# Mutating a minibinder against a YopX domain protein

The binder covers a patch of strands and loops on its target, a YopX protein domain-containing protein. One loop presents isoleucine and methionine among polar and positively charged residues, while a second carries valine, proline and phenylalanine. The binder is a helical protein of 83 residues. All structures and binding effects here come from computation, not measurement.

Target sequence: MREIKFRGMGINGEWYYGNISIIKQRIKSMGIDPGSYISNKAGVPFAYKVRPETVGQFTGLKDKNGRDIYEGDILRVWEENEHVPNRDSGGGIIDFDKIEGFSQLGVVDFKSAWFTYETKKHQKEREEDIFAPLDFTNNYEVTGNIYEDSELIKSK

Starting binder sequence: MSEKEEELVKEIYKELVKKLRKGREYAKKHGVDEFESMGDFYMVPKIHEYIEKLIRKLKISEEEAYDIFDEVLMEAFEEVMSQ

Predicted complex (target, then binder):
Amino acid sequence: MREIKFRGMGINGEWYYGNISIIKQRIKSMGIDPGSYISNKAGVPFAYKVRPETVGQFTGLKDKNGRDIYEGDILRVWEENEHVPNRDSGGGIIDFDKIEGFSQLGVVDFKSAWFTYETKKHQKEREEDIFAPLDFTNNYEVTGNIYEDSELIKSK
Amino acid sequence: MSEKEEELVKEIYKELVKKLRKGREYAKKHGVDEFESMGDFYMVPKIHEYIEKLIRKLKISEEEAYDIFDEVLMEAFEEVMSQ
């Protein structure tokens, strides 16, 4: 079961993590402006106004370093090269087959619990959108996010 | 408004008074700004829940829900500050 939490970047550039509150109309009685707010404690509640475009939901998964993965994160996804022995009928190793690994960057899109990445690194001339689900079987590393590190995902 | 609708508004009022009092007590205990605590710390995290409840239960627009909420909050705030 997935913990429900969010993050957002404050006006000061700091990240806040917790619950989301969206206020769509000014509350005149207390001078509360419209905006997106992130609060992180029930016992000592406080809320910080955040840039709405930076709000992202926790996916429920952690990367290889134990870092929570959020919508808008840029993930490095990879598999190592693997060398599998080929054997003769007597069990002797005659050579090794190489199973090629990969390393790709992708942006987390929580809408579908998947992220989109281009496959053209290995298949020039054809662009195919591949949606791969986030799960425990892949190697993930958060390398940045689209709000601070957009240069990592710009088209080449 | 129906009798059930008036009960909802009274329930929200009572909850708002409680939250505003907690925010005021927190501010006094910790030496922080009273209005920041009552608003940003104790009210803002919950406003969306009250708005959604008003829309759903009263079958009104979002704008109408905010207007009702703001009026109820003003009354609750005046009650707390009168102490």

Each trial makes one mutation in the template, the best binder up to that point.

## Trial 1: D67P

Problem: Binder D67, in helix 4, hydrogen-bonds to target Q25. Does D67P reduce predicted binding?

Solution: Yes, it reduces it sharply, and the template stays. The variant cannot be placed reliably on the target. Proline removes the carboxylate and lacks the backbone NH a helix needs, so it may distort helix 4.

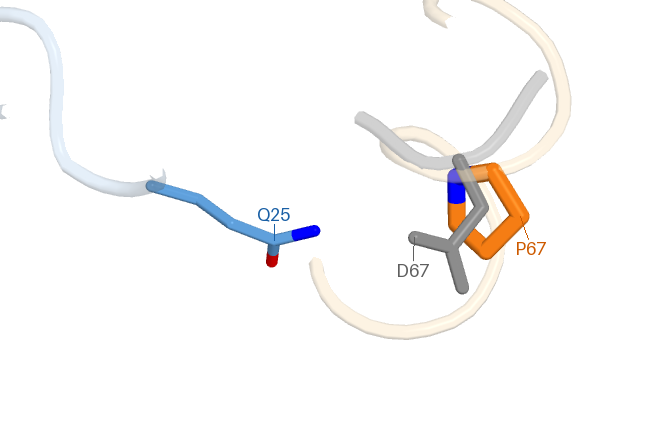
D67P near target Q25, with the old side chain gray, the new one orange and the target blue. The close-ups each come from a single predicted structure, whose polar contacts are dashed; a bond that most other predictions lack is treated as absent in the text.

## Trial 2: L73F

Problem: Binder L73, in helix 4, rests against target M30. Going by the prediction, is L73F something I'd regret ordering?

Solution: Probably; modelled binding gets much worse, so leucine stays. No dependable binding arrangement emerges. A rigid aromatic ring may be too bulky for the space beside the methionine.

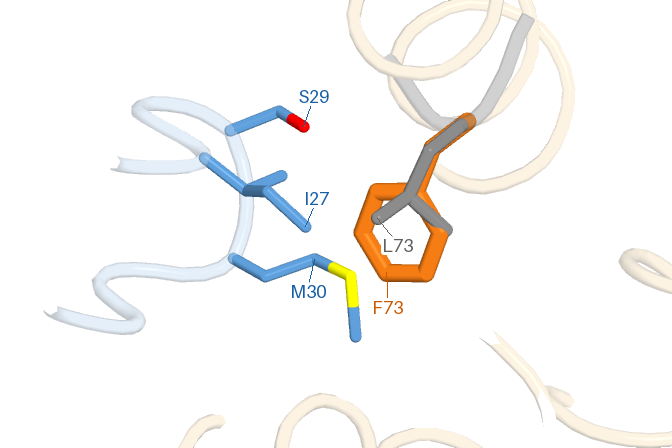
L73F with target I27, S29 and M30.

## Trial 3: I47Y

Problem: Binder I47, in helix 3, sits against target I23. Is the I47Y variant predicted to bind better or worse than the template?

Solution: Far worse; computed binding drops, and the mutation is discarded. The binder's position becomes uncertain. Tyrosine's length and polar tip probably fit poorly where two aliphatic side chains meet.

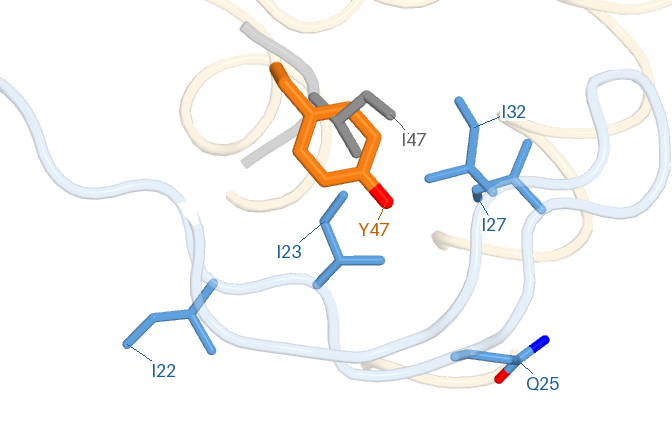
I47Y with target I22, I23, Q25, I27 and I32.

## Trial 4: D70N

Problem: Binder D70, in helix 4, lies against target I27 and K28. It hydrogen-bonds to the target backbone at K28 and S29, and to the S29 side chain. Does D70N reduce predicted binding?

Solution: Yes, severely, so aspartate stays. The model finds no convincing placement. Asparagine is nearly the same size, but it is neutral and replaces an accepting oxygen with a donor. The target loop likely needs a carboxylate to receive several hydrogen bonds at once.

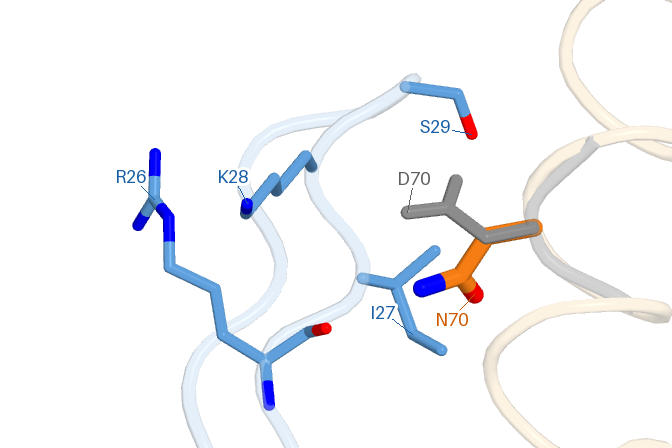
D70N with target R26, I27, K28 and S29.

## Trial 5: D40R

Problem: Binder D40, in helix 2, shares a backbone-to-backbone hydrogen bond with target A47. Would the prediction make me regret ordering D40R?

Solution: No, it improves predicted binding, and D40R joins the template. The arginine side chain now supplies the hydrogen bond to the backbone of target A47, and binder F35 gains contact with target M30. Arginine's reach and donor groups plausibly suit an exposed backbone carbonyl, which aspartate's side chain cannot satisfy.

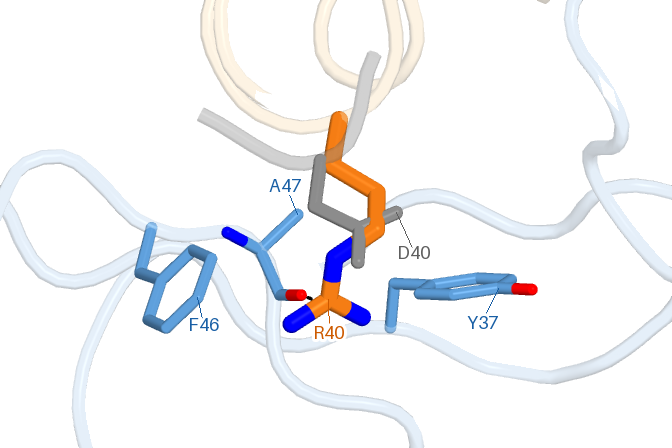
D40R with target Y37, F46 and A47.

## Trial 6: F77Y

Problem: Binder F77, in helix 4, leans on target M30. I'm considering the F77Y variant. Is it expected to bind better or worse than the template?

Solution: Neither; predicted binding is about the same, and the template is unchanged. Tyrosine keeps the contact with target M30, which suggests that the ring does the work and the hydroxyl adds little.

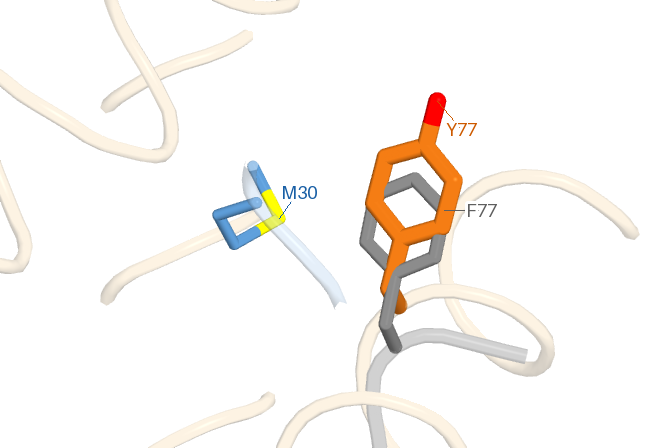
F77Y beside target M30.

## Trial 7: E63I

Problem: Binder E63, in helix 4, only grazes target Q25. Does E63I reduce modelled binding?

Solution: No, predicted binding holds, though without a gain the mutation is not kept. Isoleucine makes equally slight contact with target Q25. This position seems too peripheral for the change from charged to hydrophobic to matter.

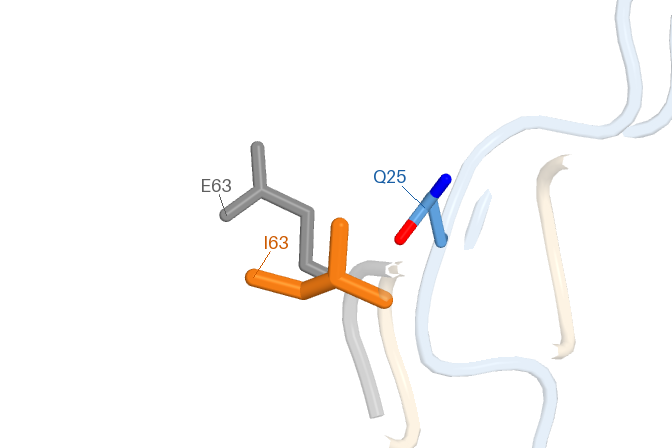
E63I near target Q25.

## Trial 8: Y66H

Problem: Binder Y66, in helix 4, lies across target K24, Q25 and I27 and hydrogen-bonds to the K24 backbone. Should I expect to regret ordering Y66H?

Solution: Probably; computed binding falls steeply, so tyrosine remains. There is no trustworthy complex to inspect. Histidine is shorter and more polar, and likely cannot both cover this surface and reach the target backbone.

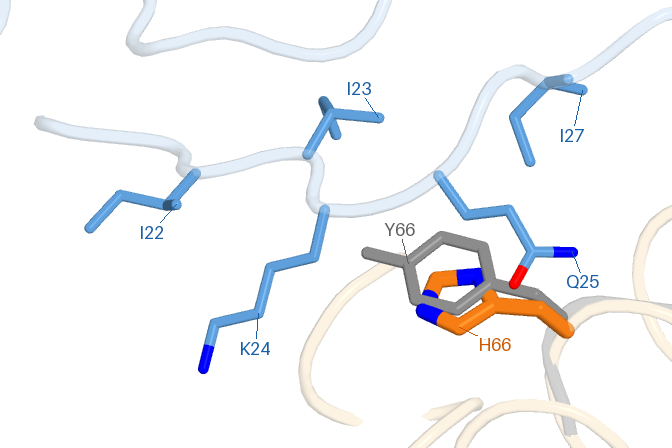
Y66H with target I22, I23, K24, Q25 and I27.

## Trial 9: F35D

Problem: Binder F35, in helix 2, contacts target M30. Does the F35D variant bind better or worse than the template in the model?

Solution: Neither, it is predicted to be about the same and is not adopted. Aspartate makes no lasting target contact. Elsewhere, binder L20 meets target M30, binder F41 meets target V44, and binder R40 gains a backbone-to-backbone hydrogen bond with target A47. These may offset the loss, or the ring may contribute little.

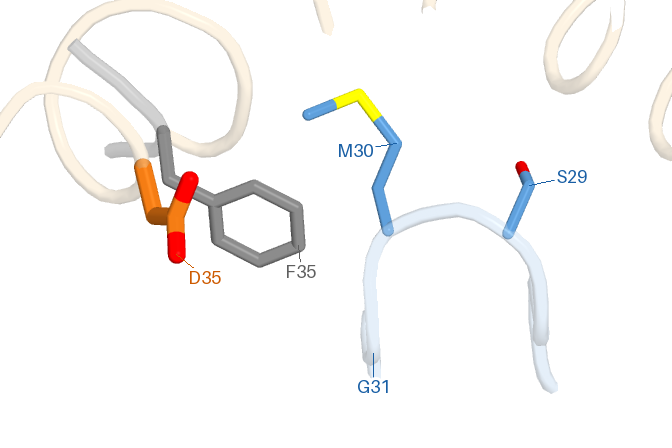
F35D with target S29, M30 and G31.

## Trial 10: F69A

Problem: Binder F69, in helix 4, presses against target I27. Does F69A reduce predicted binding?

Solution: Yes, it reduces it, and phenylalanine stays. Alanine has no consistent contact with the target, and binder I47 switches from target I23 to I27. Removing the ring probably leaves a hydrophobic gap that this rearrangement cannot make good.

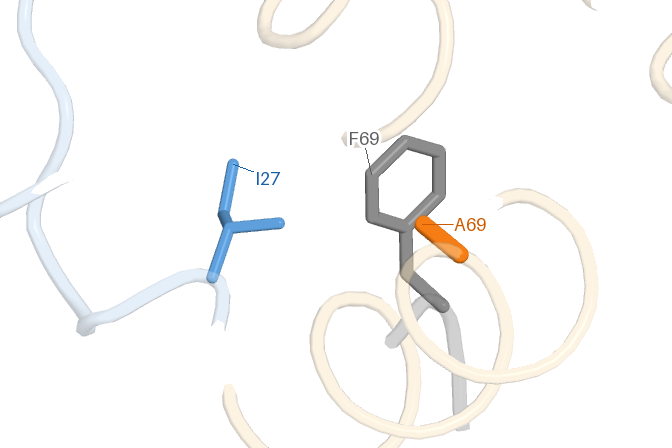
F69A beside target I27.

## Trial 11: D70K

Problem: Binder D70, in helix 4, touches target I27 and K28 and hydrogen-bonds to K28 and S29. Is D70K an order I'd regret, judging by the model?

Solution: Probably; predicted binding gets far worse, and the template stands. The variant has no well-defined position on the target. Lysine is long, positive and unable to accept hydrogen bonds through its side chain. Together with D70N, this points to a need for a compact, negatively charged acceptor.

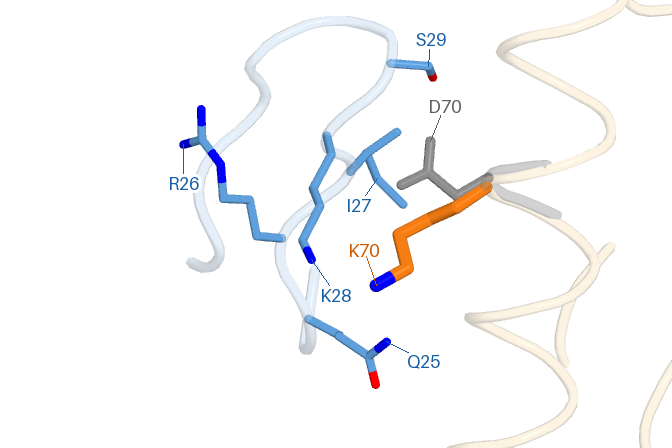
D70K with target Q25, R26, I27, K28 and S29.

## Trial 12: L20W

Problem: Binder L20, in helix 1, just brushes target M30 in this template. Is the L20W variant predicted to bind better or worse?

Solution: Much worse; modelled binding drops, so leucine stays. Tryptophan does settle against target M30, and binder H48 and the backbone of binder V44 gain hydrogen bonds to target S21. However, binder R40 loses its bond to target A47, and binder V44 leaves target I23. The large ring may gain its contact by disturbing the fit elsewhere.

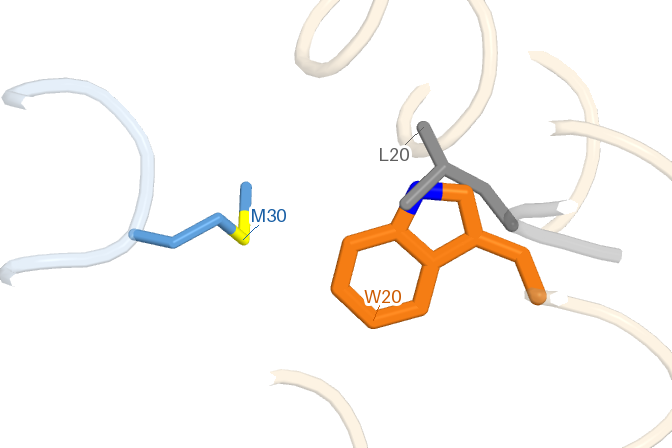
L20W beside target M30.

## Trial 13: M38Q

Problem: Binder M38, in helix 2, has only glancing contact with target M30. Does M38Q reduce computed binding?

Solution: Yes, predicted binding falls, and the mutation is dropped. Glutamine holds no steady contact, and the binder shifts. Binder Y26 and M43 meet target F46 and binder I47 reaches target I27, but binder R40 loses its bond to target A47 and binder V44 leaves target I23 and I32. Methionine may support the internal packing that positions helix 2.

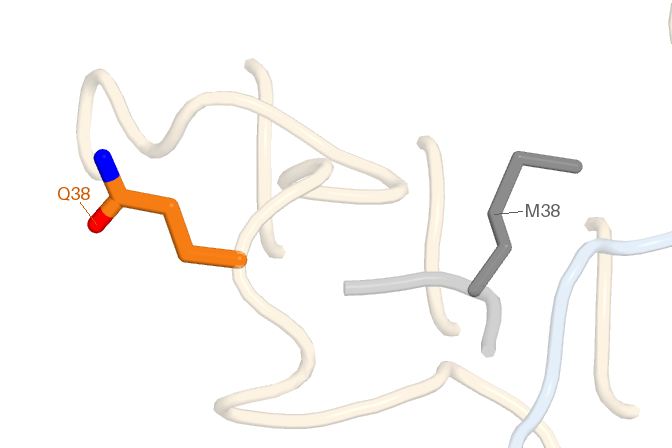
M38Q in close-up, with no target residue near enough to be drawn.

## Trial 14: F41R

Problem: Binder F41, in helix 2, rests on target F46. Is F41R something I'd regret ordering, as far as predicted binding goes?

Solution: No, it improves computed binding, and F41R joins D40R in the template. Arginine lies along target V44, P45 and F46 and hydrogen-bonds to the backbone of the first two. Binder R40 gains a backbone-to-backbone bond with target A47, binder L20 meets target M30, and binder P45 meets target P45. Arginine's hydrocarbon stem likely replaces the ring's packing while its tip satisfies the loop's carbonyls.

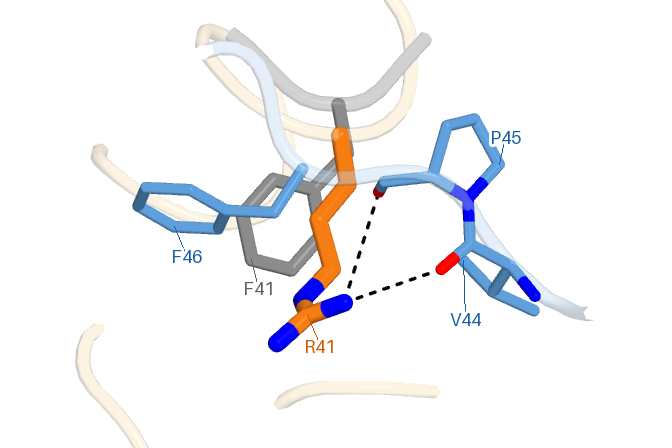
F41R with target V44, P45 and F46.

## Trial 15: M38Q

Problem: With both arginines in place, binder M38 in helix 2 still only skims target M30. Is M38Q expected to bind better or worse than this template?

Solution: Far worse; predicted binding drops, and methionine stays. Glutamine again finds no stable contact, and the binder moves. Binder Y26, R41 and K46 gain contacts with target F46, Y48 and N19, respectively. Binder L20 leaves target M30, while binder R40 loses target F46 and its backbone-to-backbone bond with A47. A shift in both templates strengthens the inference that M38 has a structural role.

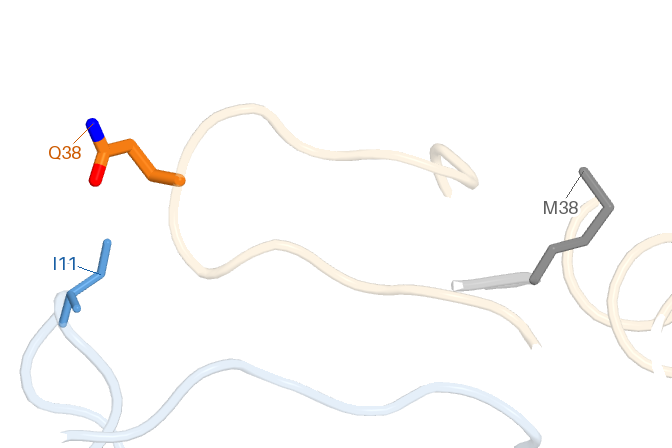
M38Q with target I11.

## Trial 16: M43I

Problem: Binder M43, in helix 2, lightly touches target M30 and I32. Does M43I reduce predicted binding?

Solution: No, modelled binding holds, and the template is retained. Isoleucine has no persistent target contact, while binder F35 and L73 gain contact with target S29. The methionine's faint contacts appear dispensable, at least when another hydrophobic residue takes its place.

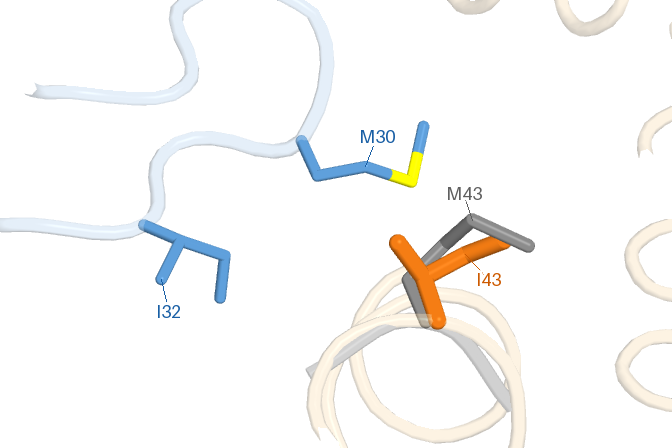
M43I with target M30 and I32.

## Trial 17: V44I

Problem: Binder V44, in helix 2, nestles against target I32, Y37 and A47, and its backbone hydrogen-bonds to target S21. Would the model give me cause to regret ordering V44I?

Solution: Not really; predicted binding is essentially unchanged, and valine stays. Isoleucine keeps that packing and adds target I23, and binder P45 meets target S39, but the bond to target S21 is absent. The hydrophobic patch seems to have room for an extra carbon, with gains and losses roughly cancelling.

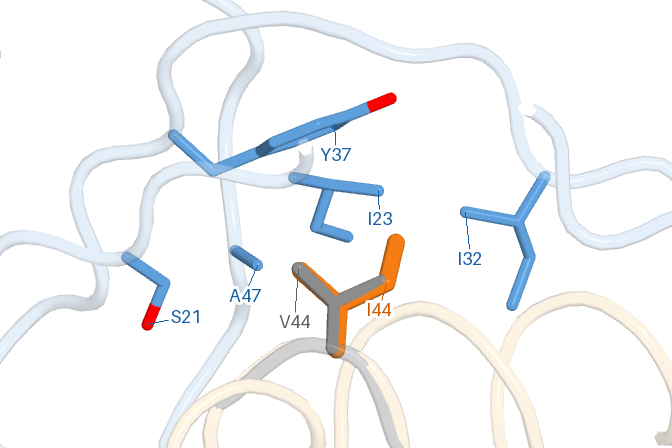
V44I with target S21, I23, I32, Y37 and A47.

## Trial 18: P45D

Problem: Binder P45, in the loop between helices 2 and 3, sits against target P45 and A47. Is the P45D variant predicted to bind better or worse than the template?

Solution: Worse; computed binding drops, so proline remains. Aspartate only grazes target S21, S39 and P45, and binder R41 loses its hydrogen bond to the backbone of target P45. Proline probably provides both a nonpolar surface and a rigid turn that helps position the arginine.

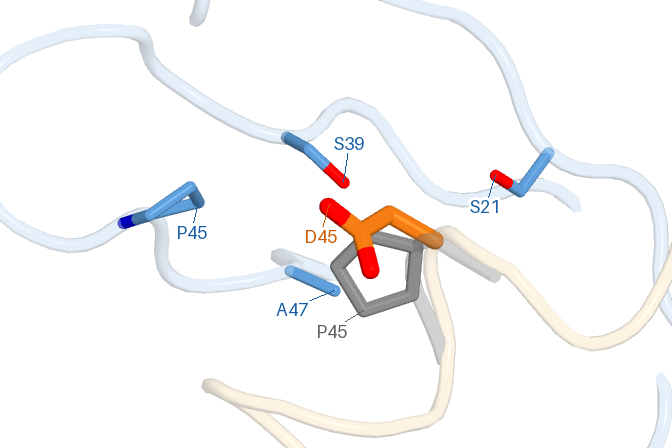
P45D with target S21, S39, P45 and A47.

## What this target wants from a binder

The best design carries D40R and F41R and is predicted to bind far better than the starting binder.

Final binder sequence: MSEKEEELVKEIYKELVKKLRKGREYAKKHGVDEFESMGRRYMVPKIHEYIEKLIRKLKISEEEAYDIFDEVLMEAFEEVMSQ

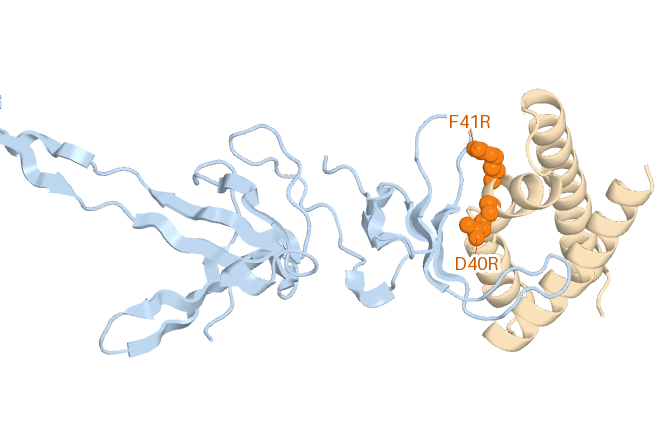
The whole final complex, with the target pale blue, the binder pale orange and the D40R and F41R side chains as orange spheres.

The predictions favor side chains that hydrogen-bond to the target's backbone. Arginines at binder positions 40 and 41 donate to the stretch from target V44 to A47, binder Y66 reaches target K24, and binder D70 accepts bonds from target K28 and S29. Even asparagine is a poor predicted substitute for that aspartate.

Around these bonds, they favor hydrophobic residues of fitting size: binder I47 on target I23, binder F69 on target I27, and binder L20, L73 and an aromatic residue at 77 around target M30. Binder position 44 takes valine or isoleucine, and proline is preferred to aspartate at 45. Binder M38 appears worth keeping despite its slight target contact, whereas positions 35, 43 and 63 tolerate the mutations tried.

The predictions argue against bulky aromatics at binder positions 20, 47 and 73, smaller residues at 66 and 69, glutamine at 38, proline at 67 within helix 4, and loss of the carboxylate at 70.